# Mutating a nanobody against a DUF551 domain-containing protein

The target is a DUF551 domain-containing protein: MSKYDWSKVSEEANYVATDKDMVQVEFTEKPIICLNSGMWIDGTINGYHDYTHNDKLSDFKGDWKDSLEERPK

The starting nanobody, numbered sequentially rather than by an antibody scheme, is: QWQLVESGGGLVQAGGSLRLSCTASGRIEILLRMGWYRQTAGNEREWVAFISYDGSSDYADSVKGRFTISRDNAKNTVYLQMNSLKPEDTAVYYCARLRRNGRGYNRADYWGQGTPVTVSS

In silico complex, binder last:
């Protein structure tokens, strides 16, 4: 069962996760957890894009640390 | 399209208080991660306070203990209660929508028009 409605996610995004404050975030590269900030972050220096106008409250229910999903094939 | 609208600014004597409000106008846009900033003439905008969607907050050292950021998600509104105001708090105050970059830093990507605050000595 998919954690997210991928039809509403940007085509460039390969991963989606939900931060501790319930904000859904899209990533092109696999993110990692930052426990100190309560956020999923890009592990690379250049990261994915700095801005999105697509931020939304997540529908994901459960522990935010289990919220990562790769785009289904 | 939509706008962030600040209100509540004005003229107040040192030691006084003001409460600023920030709302979305135009169409419904849920305020997620938000901050307050302030700017004096000739200077860059200075971060004042941050609030996450779940209510967690943080403050610049210069205002800690005097200012309180809060939110009412049912009203889609963020507030800045400013107490024990000093002349150095005189500035134009802006609310901003924050979005973090991939390194976890919050960065304002959408700004209100600002509400001026003047604190007289």
């Amino acid at each position: 069962m998919s954690k997210y409605d991928w039809s509403k996610v940007s085509e460039e995004a390969n991963y989606v996760a939900t931060d501790k404050d319930m904000v859904q975030v899209e990533f092109t590269e696999k993110p990692i957890i930052c426990l100190n900030s309560g956020m999923w972050i890009d592990g690379t220096i250049n990261g994915y894009h700095d801005y999105t106008h697509n931020d939304k409250l997540s529908d994901f229910k459960g522990d935010w640390k289990d919220s990562l999903e790769e785009r289904p094939k | 399209q939509w706008q962030l609208v600040e209100s509540g600014g004005g003229l107040v004597q040192a030691g006084g208080s003001l409460r600023l409000s920030c709302t979305a106008s135009g169409r419904i846009e849920i305020l997620l991660r938000m901050g307050w900033y302030r700017q004096t003439a000739g200077n860059e905008r200075e971060w004042v306070a941050f609030i996450s969607y779940d209510g967690s907050s943080d403050y610049a050292d210069s205002v800690k203990g005097r200012f309180t950021i809060s939110r009412d998600n049912a009203k889609n509104t963020v507030y800045l209660q400013m107490n024990s105001l000093k002349p150095e708090d005189t500035a134009v105050y802006y609310c901003a929508r924050l979005r973090r970059n991939g390194r976890g830093y919050n960065r304002a990507d959408y700004w209100g028009q600002g509400t001026p605050v003047t604190v007289s000595s």

All structures and effects on binding described here are computed predictions, not measurements.

## CDR1, CDR2 and the target's Asp19 and Asp21

Each step is compared with the reference, the best design so far, which at first is the starting nanobody. The likely effect of Arg33Thr is that binding gets much weaker. Arg33, in CDR1, forms salt bridges with the target's Asp19 and Asp21 and rests against its Val23. Threonine is short and uncharged, so it presumably cannot engage those carboxylates, and the variant has no reliably modelled position on the target.

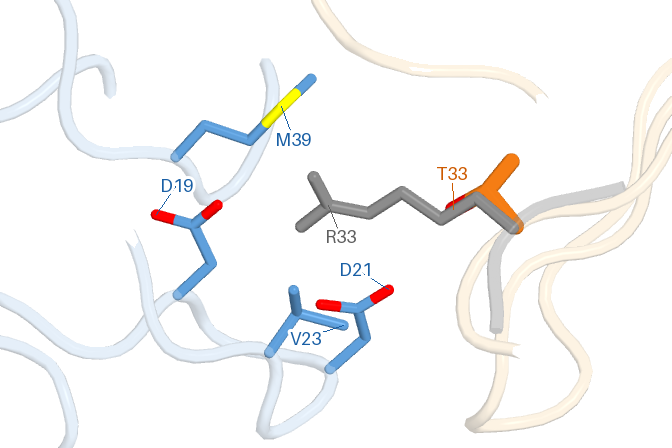
Arg33Thr overlaid on the reference pose, with the old side chain in gray, the new one in orange, and target Asp19, Asp21 and Val23 in blue. The close-ups each come from a single predicted structure, whose polar contacts are dashed; the description keeps to bonds found in a majority of the models.

Here's the takeaway for Ser52His+Tyr53Met+Arg97Thr: predicted binding deteriorates sharply. In CDR2, Ser52 sits against target Asp21, while Tyr53 hydrogen-bonds to that aspartate through its backbone and lies against target Asp21, Met22 and Leu57. Arg97, in CDR3, has no lasting target contact. Losing the tyrosine ring may matter, but the variant's placement is uncertain and no single mutation can be blamed.

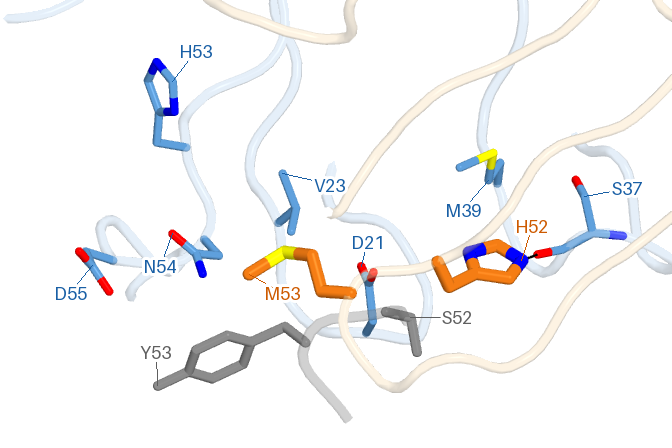
Tyr53Met and Ser52His near target Asp21, Val23 and Met39.

The predicted effect of Arg33Met+Ala108Trp+Asp109Leu on binding, judged against the reference, is a reduction. Neither Ala108 nor Asp109 in CDR3 steadily touches the target, and the variant yields no trustworthy complex. Methionine has much of arginine's length but no charge, so lost salt bridges are a plausible cause, though the other mutations could also disturb CDR3.

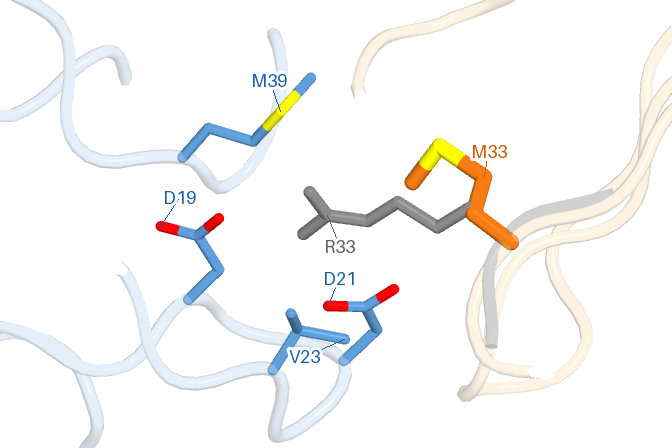
Arg33Met overlaid on the reference pose, beside target Asp19, Asp21 and Val23.

The Arg33Tyr+Tyr53Leu+Gly104Ser variant should bind far less tightly than the reference, according to the prediction. It removes both the charge and the ring that meet target Asp21, and adds a side chain where Gly104 of CDR3 only grazes target Met39 and Ile41. No dependable binding arrangement emerges, so the new contacts are unknown.

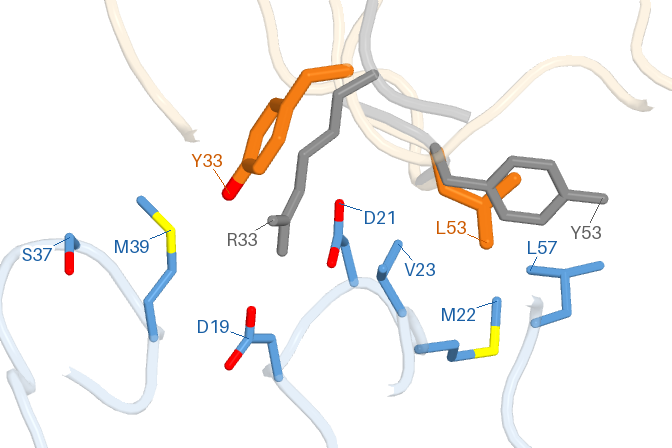
Arg33Tyr and Tyr53Leu overlaid on the reference pose, with target Asp19, Asp21, Met22 and Leu57.

## CDR3 and the target's strands

The likely effect of Ser52Leu+Arg100Tyr+Arg103Trp is that binding gets stronger. Leu52 keeps the contact with target Asp21 and also reaches target Met39. In CDR3, Arg100 forms a salt bridge with target Asp19 and lies along its Val25 and Met39. Tyr100 instead presses against target Val25, Phe27 and Ile41, while preserving a hydrogen bond to the backbone of target Trp40. Trp103 trades arginine's hydrogen bond to the backbone of target Thr44 for packing against target Tyr48. Added nonpolar contact may explain the gain, and this variant becomes the reference.

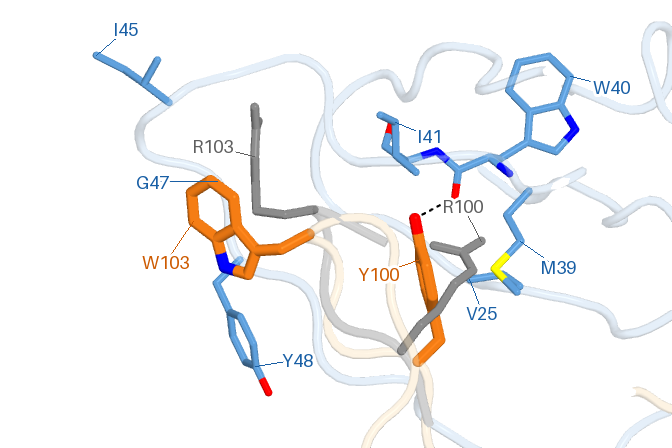
Arg100Tyr and Arg103Trp with target Val25, Trp40, Ile41 and Tyr48.

Here's the takeaway for the reversal Tyr100Arg: predicted binding holds roughly steady. Arginine gives up target Phe27 and Ile41 but recovers target Met39 and the salt bridge to Asp19, apparently an even trade. The previous gain therefore probably comes from Leu52, Trp103 or both. The reference keeps Tyr100.

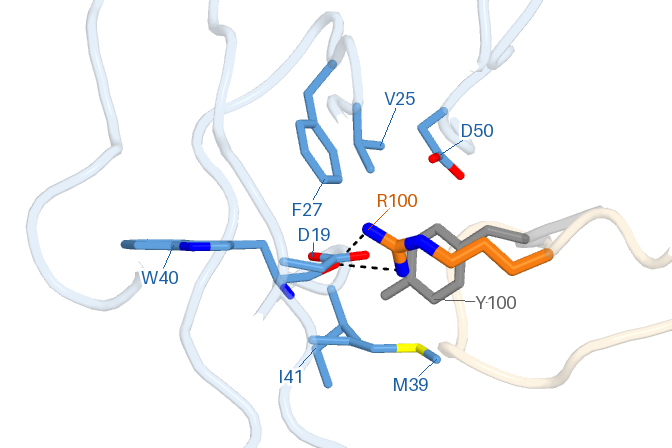
Tyr100Arg among target Asp19, Val25, Phe27, Met39 and Ile41.

The computed effect of Tyr100Arg+Asn106Leu on binding, judged against the reference, is an improvement. Arg100 makes the same contacts as in the previous step, where it is neutral, which points to Asn106Leu in CDR3. Yet leucine, like asparagine, only brushes target Met39, so its own contacts do not explain the gain. Elsewhere, binder Ile30 now meets target Leu57, perhaps through a small shift in fit. Both mutations enter the reference.

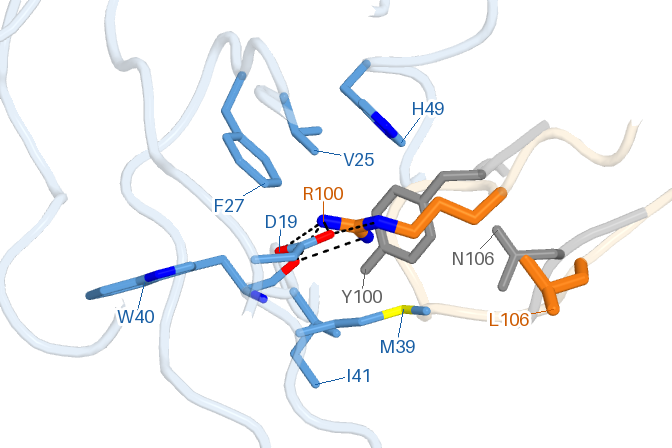
Tyr100Arg and Asn106Leu with target Asp19, Val25, Met39 and Trp40.

## Around the target's Asp19, Asp21 and Met22

The Arg33Met+Tyr53Phe variant is expected to bind far less tightly than the reference. It cannot be placed on the target with confidence. Phenylalanine retains the ring that lies by target Met22 and Leu57, whereas methionine cannot form salt bridges with target Asp19 and Asp21. The lost charge is the likelier cause, although the missing tyrosine hydroxyl is not tested separately.

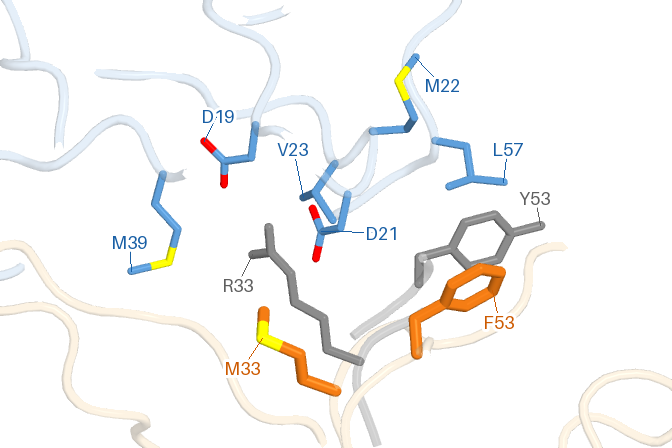
Tyr53Phe and Arg33Met near target Asp19, Asp21, Met22 and Leu57.

The likely effect of Arg100Lys is that binding gets neither stronger nor weaker. Lysine reproduces the salt bridge to target Asp19, the packing against Val25 and Met39, and the hydrogen bond to the Trp40 backbone. Binder Arg33 also picks up target Met39. Either long, positive side chain seems to suit this spot, and the reference retains Arg100.

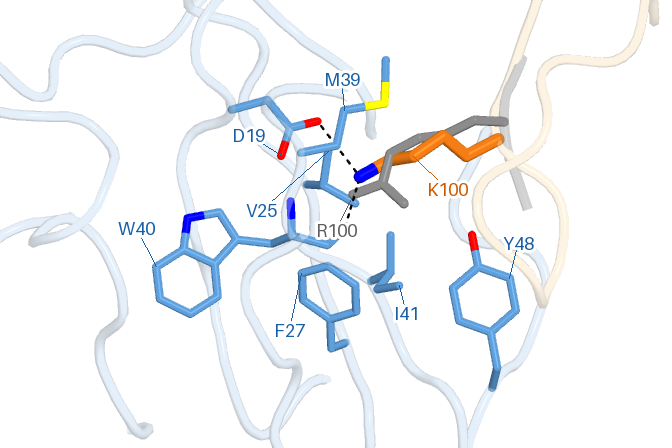
Arg100Lys with target Asp19, Val25, Met39 and Trp40.

Here's the takeaway for Tyr53Arg: modelled binding deteriorates. Arginine keeps the backbone hydrogen bond and the packing against target Asp21 and Leu57, but loses target Met22. Binder Ile30 also leaves target Leu57, and binder Arg99 loses its contact with target Asp55 and its hydrogen bond to the backbone of target Thr52. No salt bridge appears in return, which suggests that a ring serves better here than a charge, even beside an aspartate.

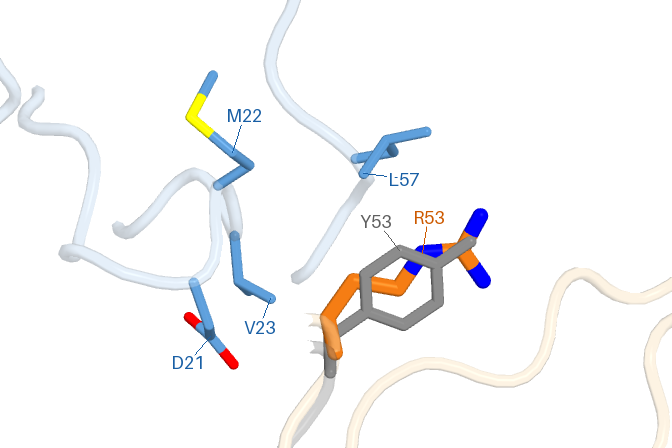
Tyr53Arg beside target Asp21, Met22 and Leu57.

## CDR3 near the target's Met39 and Tyr51

The predicted effect of Leu106His on binding, judged against the reference, is an improvement. Histidine settles against target Met39, which leucine only skims, plausibly because a flat ring pairs well with methionine's sulfur-containing side chain. Binder Trp103 gains contact with target His49, and binder Arg107 with target Tyr51. These gains appear to outweigh the contacts lost between binder Ile30 and target Leu57 and between binder Leu52 and target Met39. His106 is carried forward.

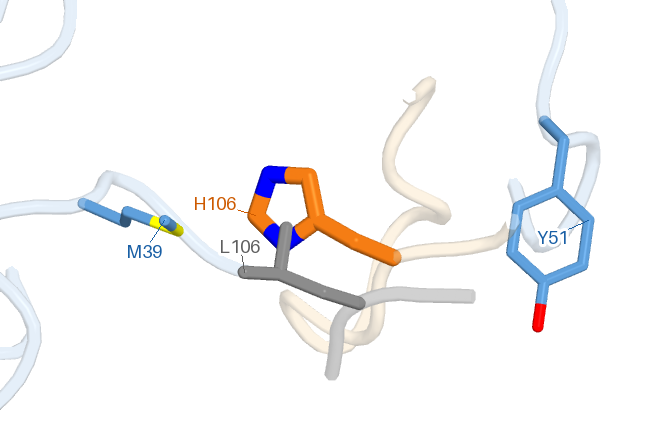
Leu106His with target Met39 and Tyr51.

The Arg100Ser+Arg107Lys variant is predicted to bind much less tightly than the new reference. There, Arg100 adds packing and a backbone hydrogen bond with target Asn54 to its earlier contacts. Serine manages only glancing contact with target Asp19, Met39, Asp50 and Asp55. Lys107 lets go of target Tyr51, as does binder Asn101 in its packing, and binder Arg99 parts from target Asp55. Serine's short reach is a reasonable explanation, but the two mutations are not separated.

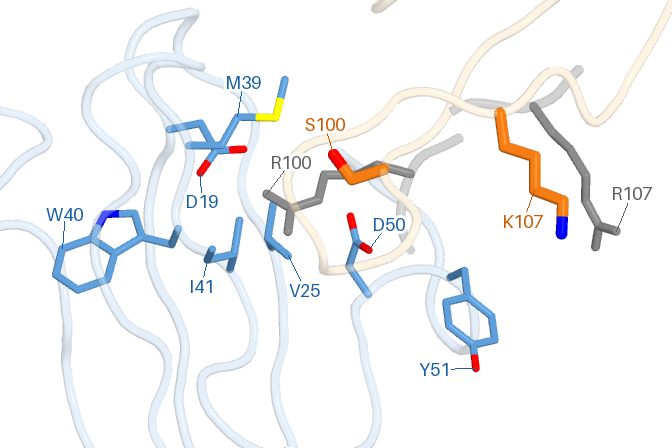
Arg100Ser and Arg107Lys with target Asp19, Met39, Asp50 and Tyr51.

## The target's loops and neighboring strands

The likely effect of Leu32Trp is that binding gets much weaker. Leu32, in CDR1, nestles against the target's loop residues Asp55, Lys56 and Leu57. With tryptophan, no convincing complex is modelled, perhaps because the broad indole ring does not fit where leucine does.

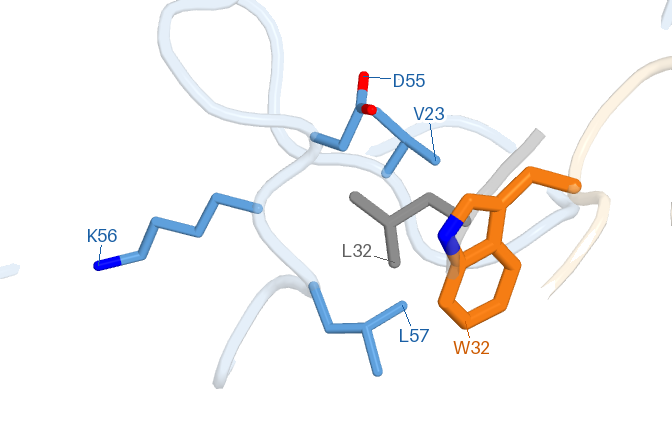
Leu32Trp near target Asp55, Lys56 and Leu57.

Here's the takeaway for Arg33Glu+Arg100Lys: computed binding deteriorates severely. The variant's position on the target is unresolved. Since Arg100Lys alone is neutral in an earlier reference, suspicion falls on Glu33, which puts a negative charge where arginine pairs with target Asp19 and Asp21.

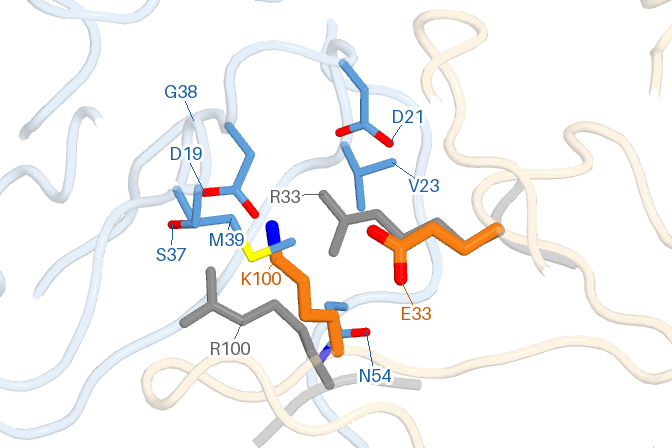
Arg100Lys and Arg33Glu overlaid on the reference pose, with target Asp19, Asp21, Met39 and Asn54.

The expected effect of Tyr53His+Arg100Gln+Asn101Phe on binding, judged against the reference, is a large reduction. His53 adds a hydrogen bond to the backbone of target Asp21 but loses target Met22. Gln100 retains only the bond to the backbone of target Trp40. Asn101 lies against target His49 and Tyr51 and hydrogen-bonds to the latter, whereas Phe101 finds no stable partner. Binder Gly102 also loses its backbone pairing with target Asp42, and Trp103 and Arg107 their packing against target His49 and Tyr51. CDR3 seems to loosen broadly, though each mutation's share is unknown.

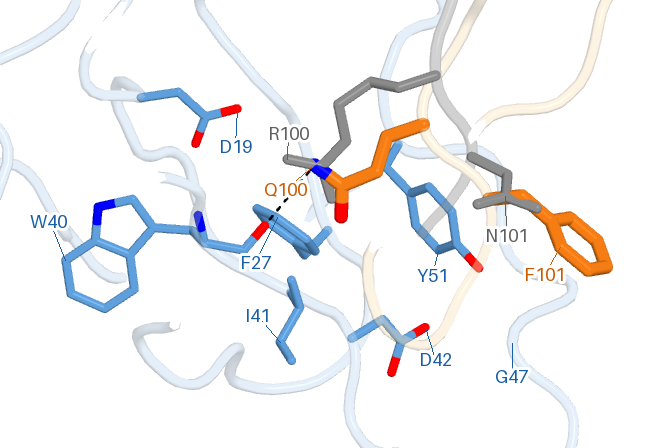
Arg100Gln and Asn101Phe with target Asp19, Trp40, Asp42 and Tyr51.

The Leu32Tyr variant should, by prediction, bind far less tightly than the reference. Tyrosine still touches target Asp55, Lys56 and Leu57, and only the contact between binder Arg99 and target Asp55 disappears. The contacts do not account for so large a drop, but together with Leu32Trp it suggests that big aromatic side chains fit poorly here.

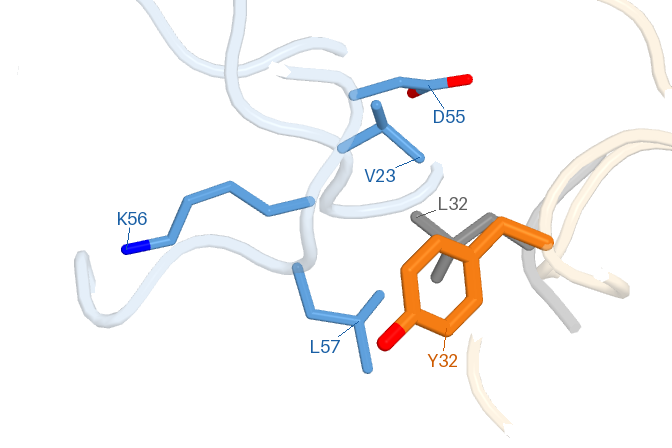
Leu32Tyr beside target Asp55, Lys56 and Leu57.

The likely effect of Trp103Arg+Tyr105Glu+Arg107Leu is that binding gets weaker. Trp103 rests against target His49 and hydrogen-bonds to it, while Arg103 instead touches target Gly47 and hydrogen-bonds to target Tyr48. Tyr105 grazes target Tyr51 and Arg107 leans on it, but neither replacement keeps a steady contact. Binder Asn101 also stops packing against that tyrosine, and binder Arg99 leaves target Asp55. Poorer coverage of this target loop may be responsible, and the reference stands.

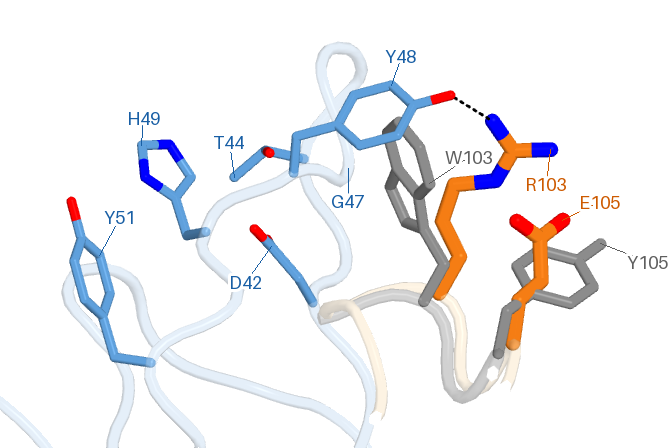
Trp103Arg and Tyr105Glu with target Gly47, Tyr48, His49 and Tyr51.

## The whole interface

The best design carries Ser52Leu+Arg103Trp+Asn106His, has a confidently modelled interface and is predicted to bind far better than the start: QWQLVESGGGLVQAGGSLRLSCTASGRIEILLRMGWYRQTAGNEREWVAFILYDGSSDYADSVKGRFTISRDNAKNTVYLQMNSLKPEDTAVYYCARLRRNGWGYHRADYWGQGTPVTVSS

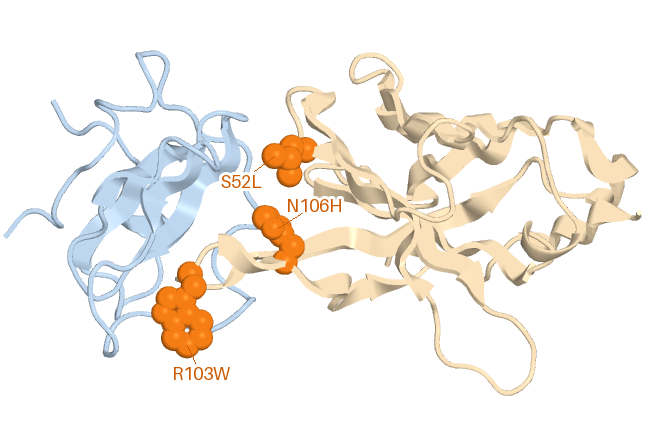
The final complex, with the target in pale blue, the binder in pale orange and the side chains that differ from the start as orange spheres.

The predictions favor a binder that meets the target's Asp19 and Asp21 with long, positive side chains. Arginine is preferred at binder position 33, where every variant with a replacement fares worse. Position 100 accepts arginine or lysine, or tyrosine with packing in place of the salt bridge, while variants containing serine or glutamine there do poorly. Nearby, the predictions favor leucine at 32 against the target's Asp55 to Leu57, and tyrosine at 53 against its Asp21, Met22 and Leu57.

In CDR3, they favor histidine at 106 against target Met39, with Asn101, Gly102, Trp103 and Arg107 following the target's loops around Asp42, His49 and Tyr51. Leu52 and Trp103 are supported as a pair rather than individually. The changes to avoid are a neutral or acidic residue at 33, a large aromatic at 32, arginine at 53, and combinations that draw CDR3 away from the target's Tyr51.